The target is ArlR, a DNA-binding response regulator from Bacillales.

Target sequence: GSKDIIDVNGITIDKNAFKVTVNGAEIELTKTEYDLLYLLAENKNHVMQREQILNHVWGYNSEVETNVVDVYIRYLRNKLKPYDRDKMIETVRGVGYVIR

Starting minibinder sequence: SSSEEESAESEAAKEKILNQFLQLIAELEKAKGNKKERAKVVKKLRSFLKKVVKGPDDSEVFEKIIEVIKKAPKETRKIIMKILFEVFEDD

Predicted starting complex, target first:
């Protein structure tokens, strides 16, 4: 819908176009990376548990281990790092991840 | 252009890695019922997945590996996900 576009910390996220831009530069993400980033941005300031992230991005009963979430967070941070945006994704130890 | 050629070569390298993974899965399935052979394949799978997870990041490769795991028979999925859990724990 019309609410598939989010601006957070200088990042523009367009779910319909599968595009993320930072300071006018497009960042190439896989679909899974994009969905993960969008989920966190859509829930700004709300800590998302690793199981909640898994269920939303990979679906209920996917049988994928929650540690896979941690791998994708690392991928996102690495792709955001050249733009000084990797730290906007914060780890909440023992719980999950949040974009503040 | 040269970026398109580099992208095509990168995709070919990713396909080779994926084909190696598919071969290891086939070996695991072939070793069904043979405890000694299964242990050998599990060791190979652990080494392979450790390189994928702890080596240079390539999200497209990892995503394709996850897709393959999701399509595998249930017993095979459980074995491979256990290996991944162990790899994540090893730092």
């Amino acid at each position: 819908g019309s609410k598939d576009i989010i601006d957070v910390n200088g990042i523009t996220i367009d779910k319909n176009a599968f595009k993320v831009t930072v300071n006018g530069a497009e960042i190439e993400l896989t679909k899974t990376e994009y969905d993960l980033l969008y989920l966190l941005a859509e829930n700004k300031n709300h800590v998302m548990q690793r199981e909640q992230i898994l269920n939303h991005v990979w679906g209920y009963n996917s049988e994928v281990e929650t540690n896979v979430v941690d791998v994708y967070i690392r991928y996102l941070r690495n792709k955001l790092k050249p733009y000084d945006r990797d730290k906007m994704i914060e780890t909440v130890r023992g719980v999950g991840y949040v974009i503040r | 252009s040269s970026s398109e050629e580099e992208s095509a070569e990168s995709e070919a390298a990713k396909e080779k890695i994926l084909n190696q993974f598919l071969q290891l899965i086939a070996e695991l399935e072939k070793a069904k019922g043979n405890k000694k052979e299964r242990a050998k394949v599990v060791k190979k799978l652990r080494s392979f997945l450790k390189k994928v997870v702890k080596g240079p990041d390539d999200s497209e490769v990892f995503e394709k590996i996850i897709e393959v795991i999701k399509k595998a028979p249930k017993e095979t999925r459980k074995i491979i996900m256990k290996i991944l859990f162990e790899v994540f724990e090893d730092d």

All structures and binding effects described here are computed predictions rather than laboratory measurements.

Q: Binder Val53 makes a backbone hydrogen bond to target Arg74, while binder Glu86 has no lasting contact. Would phenylalanine in place of Val53, with leucine in place of Glu86, be a predicted step backward?

A: Yes, predicted binding worsens sharply. The mutant has no reliable pose, so contacts cannot explain why. The starting sequence remains the working design.

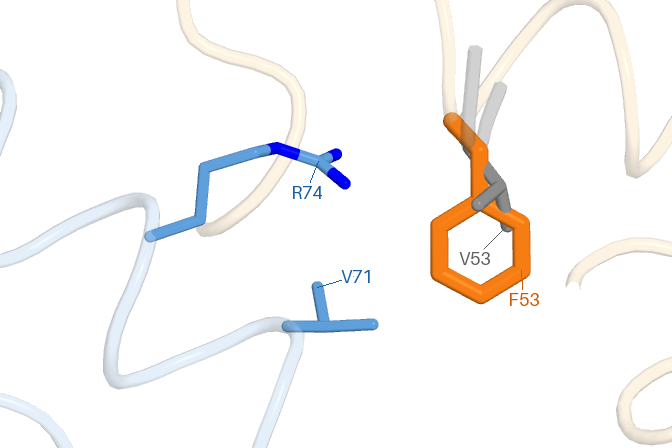
Phenylalanine in place of Val53, overlaid on the earlier pose near target Val71 and Arg74, with the old side chain gray, the new orange and the target blue. In every panel, a dashed line is a polar contact in that particular model; the text goes by what most predictions agree on, which may be fewer bonds.

Q: In the binder's third helix, Glu63 hydrogen-bonds to target Thr30 and Thr32, and Lys70 touches target Val64. Do predictions advise avoiding aspartate in place of Glu63 with arginine in place of Lys70?

A: No, the pair boosts predicted binding and enters the working design. The shorter Asp63 keeps both hydrogen bonds and adds one to target Tyr72. Arg70 still touches Val64, and now lies against target Trp58 and hydrogen-bonds to its backbone. Either edit could be responsible.

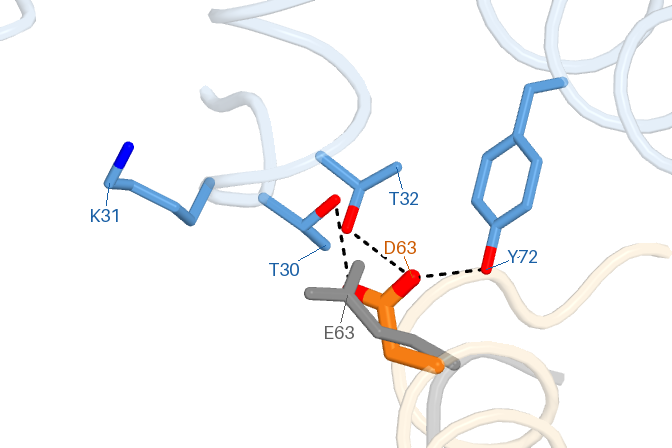
Aspartate in place of Glu63, with target Thr30, Lys31, Thr32 and Tyr72.

Q: Binder Ser59 hydrogen-bonds to target Glu33 and Lys79, and binder Arg70 meets target Trp58 and Val64. Are alanine in place of Ser59 and glutamate in place of Arg70 tolerated without loss of predicted affinity?

A: No, much predicted affinity is lost, and no dependable pose emerges. Glutamate cannot donate arginine's hydrogen bond and brings negative charge near an acidic target loop, but the edits' effects are not separated.

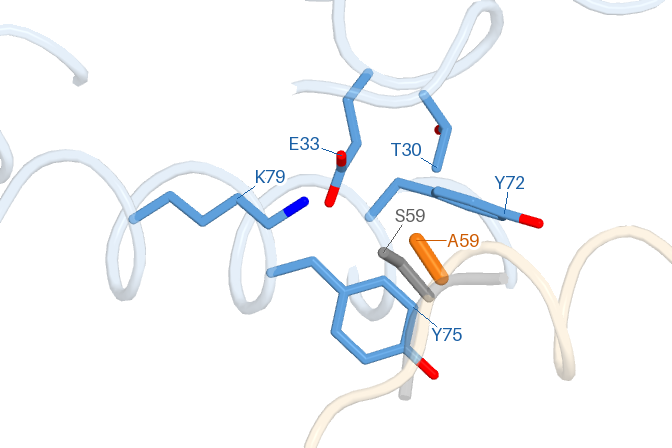
Alanine in place of Ser59, with target Thr30, Glu33, Tyr72, Tyr75 and Lys79.

Q: Binder Ala31 and Arg46, in the first and second helices, make no lasting target contact. How do glycine in place of Ala31 and tyrosine in place of Arg46 affect computed affinity?

A: It increases greatly, and both edits join the working design. Neither new residue engages the target, so contacts leave the gain unexplained.

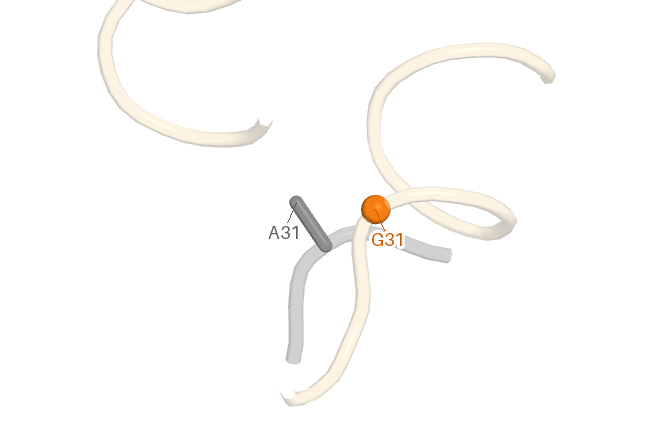
Glycine in place of Ala31, with no target residue near enough to show.

Q: Binder Glu9 makes no stable contact, while the backbone of binder Val53 bonds to target Arg74. Does alanine in place of Glu9, with phenylalanine in place of Val53, represent a predicted improvement?

A: No, a large predicted regression, without a trustworthy pose. Suspicion falls on Phe53, which this mutant shares with the first.

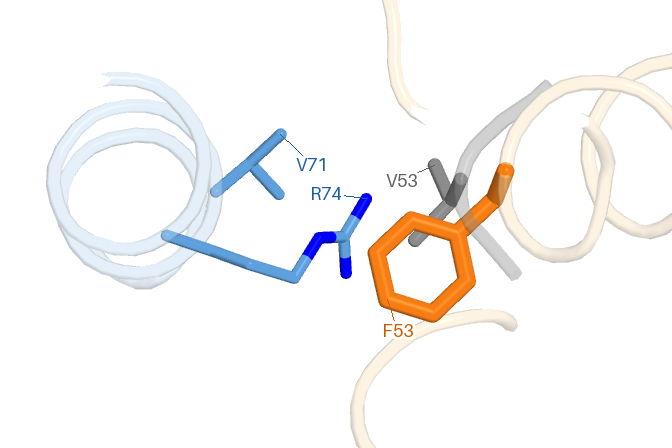
Phenylalanine in place of Val53, overlaid on the earlier pose beside target Val71 and Arg74.

Q: Binder Ile66 touches target Val68, and binder Arg70 holds target Trp58 and Val64. Are methionine in place of Ile66 and histidine in place of Arg70 likely to harm modelled binding?

A: Yes, they are predicted to be very harmful. Met66 also reaches target Val71 and Tyr72, but His70 loses Trp58 and the pose shifts. Target Arg74 loses its bonds to binder Val53 and Asp57, and binder Asp63 nears the like-charged target Glu33. These costs probably outweigh the added packing.

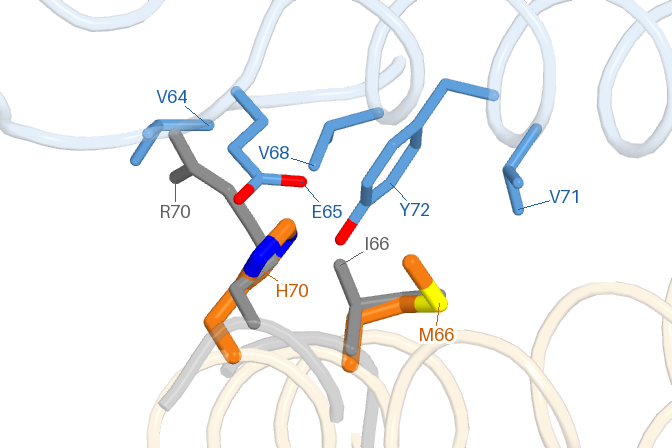
Histidine in place of Arg70 and methionine in place of Ile66, with the old binder overlaid on the new pose near target Val64, Glu65, Val68, Val71 and Tyr72.

Q: In the binder's fourth helix, Met81 touches target Val64 and Glu65, and Phe88 covers target Asn67, Val68 and Val71. Would phenylalanine in place of Met81, with proline in place of Phe88, set predicted binding back?

A: Yes, severely. Phe81 adds contact with Val68, but Pro88 has no lasting hold on the target, and binder Phe62 loses Val68. Proline removes a broad hydrophobic surface and may disturb the helix, though Phe81 could also contribute.

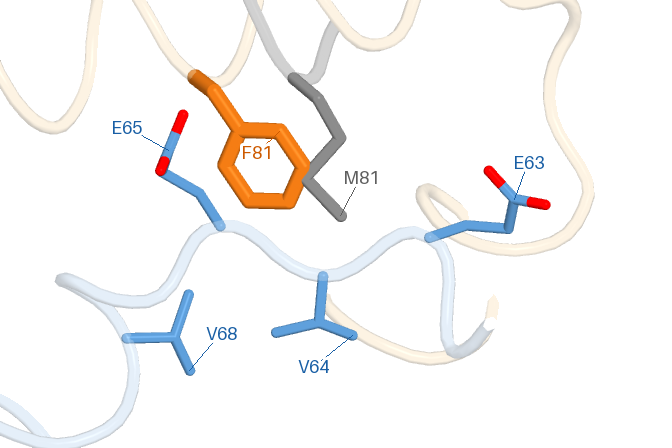
Phenylalanine in place of Met81, with target Glu63, Val64, Glu65 and Val68.

Q: Binder Leu45 has no persistent contact, while binder Ser59 hydrogen-bonds to target Glu33 and Lys79 and touches Tyr75. Do predictions argue against isoleucine in place of Leu45 with alanine in place of Ser59?

A: No, predicted binding rises, and the working design takes both. Ile45 stays off the interface, and Ala59 rests against Glu33 and Tyr75 without the hydrogen bonds. Those bonds appear dispensable, which points to Glu70 as the earlier problem, although neither edit here earns sole credit.

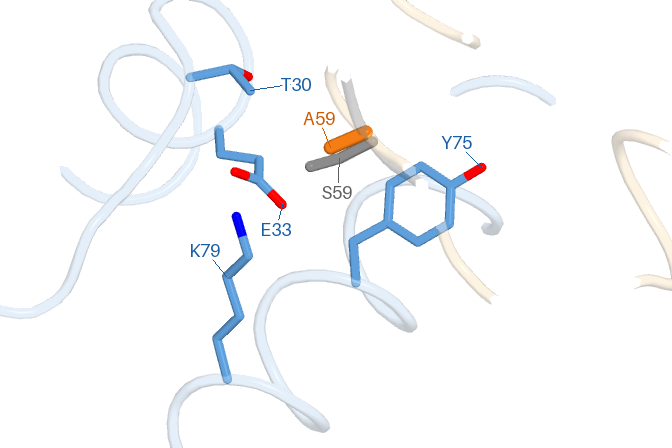
Alanine in place of Ser59, with target Thr30, Glu33, Tyr75 and Lys79.

Q: Binder Asp58, in a loop, grazes target Tyr75, and binder Met81 touches target Val64 and Glu65. Does predicted affinity survive glycine in place of Asp58 and phenylalanine in place of Met81?

A: No, it falls steeply in the model. Gly58 gains a backbone hydrogen bond to Tyr75 and Phe81 reaches target Val68, but target Arg74 loses its bonds to binder Val53 and Asp57. Glycine may loosen the loop that positions the Asp57 salt bridge.

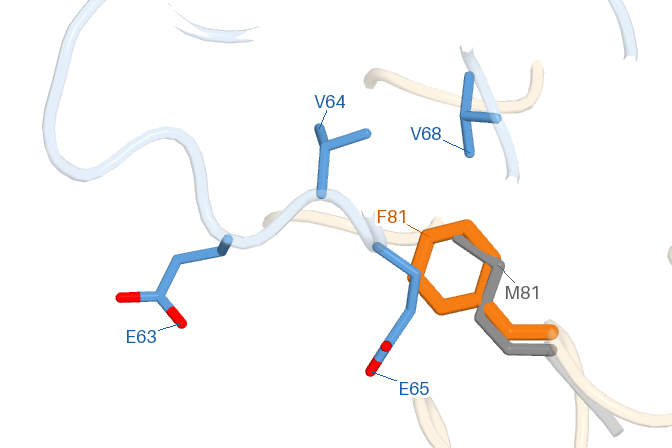
Phenylalanine in place of Met81, with the old binder overlaid on the new pose near target Glu63, Val64, Glu65 and Val68.

Q: Binder Phe62 nestles among target Val68, Val71, Tyr72 and Tyr75, and binder Arg77 forms a salt bridge with target Glu63. What do leucine in place of Phe62 and tyrosine in place of Arg77 do to computed affinity?

A: It decreases greatly, and the model settles on no convincing pose. Losing either the aromatic ring or the charge pair could be the cause.

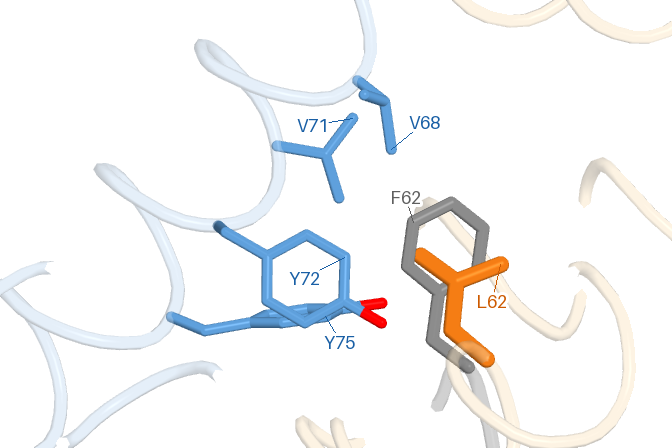
Leucine in place of Phe62, with target Val68, Val71, Tyr72 and Tyr75.

Q: Binder Asp58 only brushes target Tyr75, and the binder's terminal Asp91 has no stable contact. Is glycine in place of Asp58, with glutamine in place of Asp91, a predicted improvement?

A: No, a major predicted regression. Gln91 hydrogen-bonds to target Arg74, which again loses binder Val53 and Asp57. Both Gly58 mutants show this loss, suggesting that Asp58 supports the loop.

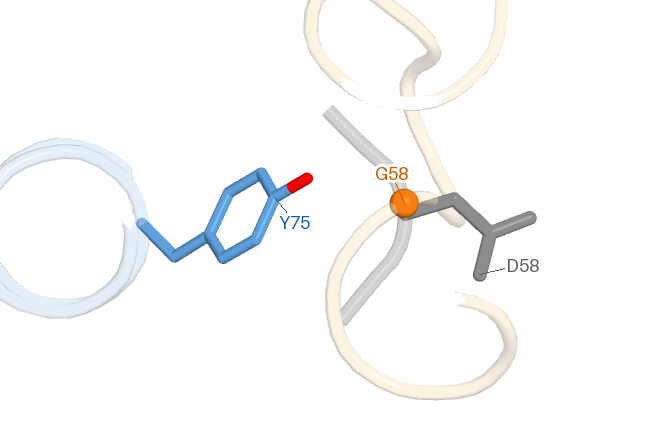
Glycine in place of Asp58, with target Tyr75.

Q: Binder Phe62 touches target Val68, Val71, Tyr72 and Tyr75, and binder Met81 touches target Val64 and Glu65. Are methionine in place of Phe62 and phenylalanine in place of Met81 expected to harm binding?

A: Yes, the expected harm is large. Phe81 gains target Val68 and a backbone hydrogen bond to Asn67, but Met62 loses Val68, and binder Asp63 loses its hydrogen bond to target Thr30. Exchanging the ring and the flexible chain seemingly spoils the fit.

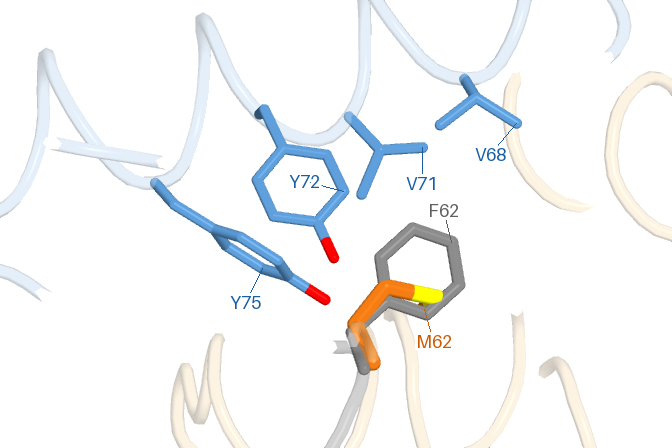
Methionine in place of Phe62, with target Val68, Val71, Tyr72 and Tyr75.

Q: Binder Lys54 has no lasting contact, while binder Phe62 spans the target's valine and tyrosine patch. Would alanine in place of Lys54, with methionine in place of Phe62, be a predicted step backward?

A: Yes, predicted binding worsens greatly. Ala54 makes no stable contact, and Met62 keeps target Tyr72 and Tyr75 but loses Val68 and Val71. Bridging both pairs probably takes phenylalanine's broad ring.

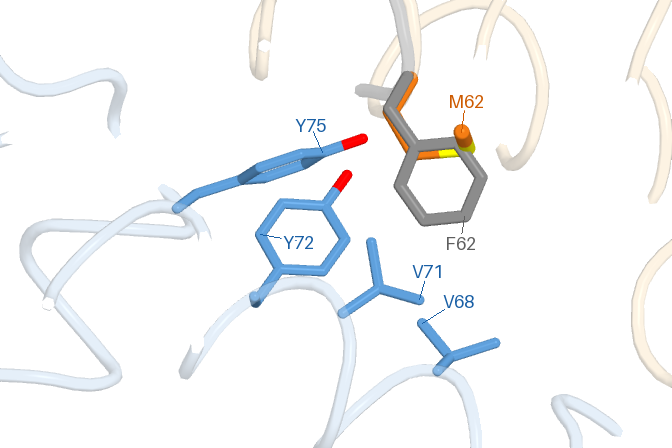
Methionine in place of Phe62, beside target Val68, Val71, Tyr72 and Tyr75.

Q: Binder Ser2 does not engage the target, while binder Met81 lies against target Val64 and Glu65. Do predictions warn against proline in place of Ser2 with phenylalanine in place of Met81?

A: Yes, predicted binding drops sharply. Pro2 stays clear, and Phe81 adds target Glu63 and Val68. However, binder Phe62 loses Val68, and binder Phe85 and Phe88 lose Glu65. Every Phe81 mutant has fared badly, perhaps because the ring displaces its neighbors.

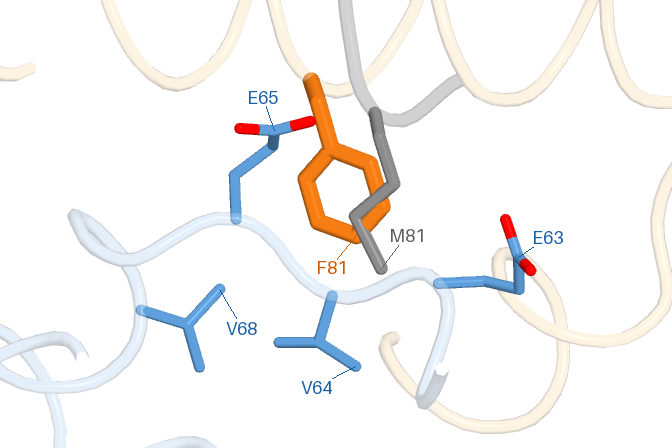
Phenylalanine in place of Met81, beside target Glu63, Val64, Glu65 and Val68.

Q: Binder Val53 bonds to target Arg74 through its backbone, and binder Leu84 grazes target Val68. Are phenylalanine in place of Val53 and isoleucine in place of Leu84 tolerated without loss of modelled affinity?

A: No, the modelled loss is large. Phe53 leans on Arg74 without the hydrogen bond, and Ile84 just brushes target Asn67. Binder Asp91 gains a salt bridge to Arg74, but binder Phe62 loses Val68, and binder Phe85 and Phe88 lose target Glu65, suggesting poorer seating.

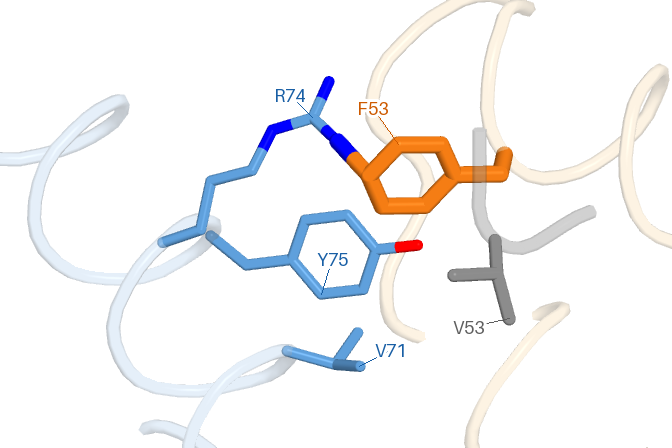
Phenylalanine in place of Val53, with target Val71, Arg74 and Tyr75.

Q: Binder Ile79 has no stable contact, while binder Val53 hydrogen-bonds to target Arg74. How is computed affinity affected by phenylalanine in place of Val53 and valine in place of Ile79?

A: It decreases greatly. Val79 stays off the interface, and Phe53 keeps the backbone bond while touching target Val71. Yet binder Arg70 no longer lies against target Trp58, and binder Phe85 and Phe88 again lose target Glu65. Bulk at position 53, more than loss of that bond, seems the common problem.

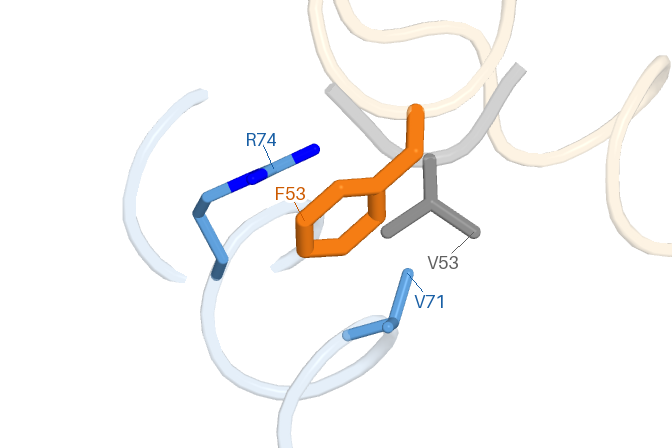
Phenylalanine in place of Val53, with target Val71 and Arg74.

The best design overall carries Gly31, Ile45, Tyr46, Ala59, Asp63 and Arg70. It is predicted to bind far better than the start, with a confidently modelled interface.

Final sequence: SSSEEESAESEAAKEKILNQFLQLIAELEKGKGNKKERAKVVKKIYSFLKKVVKGPDDAEVFDKIIEVIRKAPKETRKIIMKILFEVFEDD

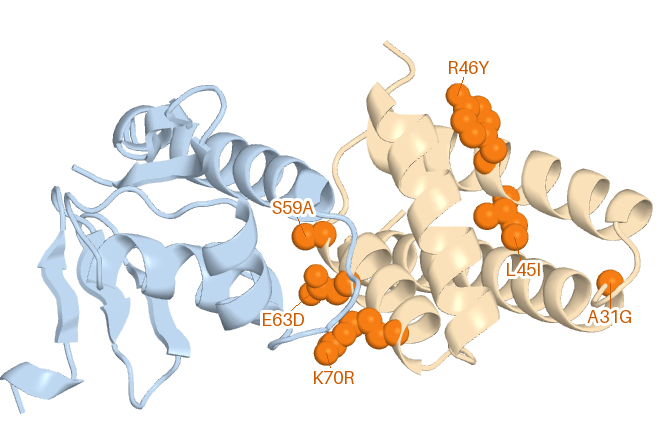
The final complex, with the target pale blue, the binder pale orange and side chains that differ from the start as orange spheres.

The predictions favor a hydrophobic center, with binder Phe62, Ile66 and Phe88 covering the target patch of Val68, Val71, Tyr72 and Tyr75, and flexible Met81 against target Val64 and Glu65. Around it they favor a short acid at binder position 63 for target Thr30, Thr32 and Tyr72, and a small residue at binder position 59. They also favor binder Arg70 for target Trp58, binder Arg77 for target Glu63, and binder Val53 and Asp57 for target Arg74. Gly31, Tyr46 and Ile45 accompany predicted gains from outside the interface.

Although every edit was tested in a pair, the predictions disfavor phenylalanine at binder positions 53 and 81, glycine at 58, proline at 88, leucine or methionine at 62, and glutamate or histidine at 70. New contacts seldom appear to repay disturbing the existing ones.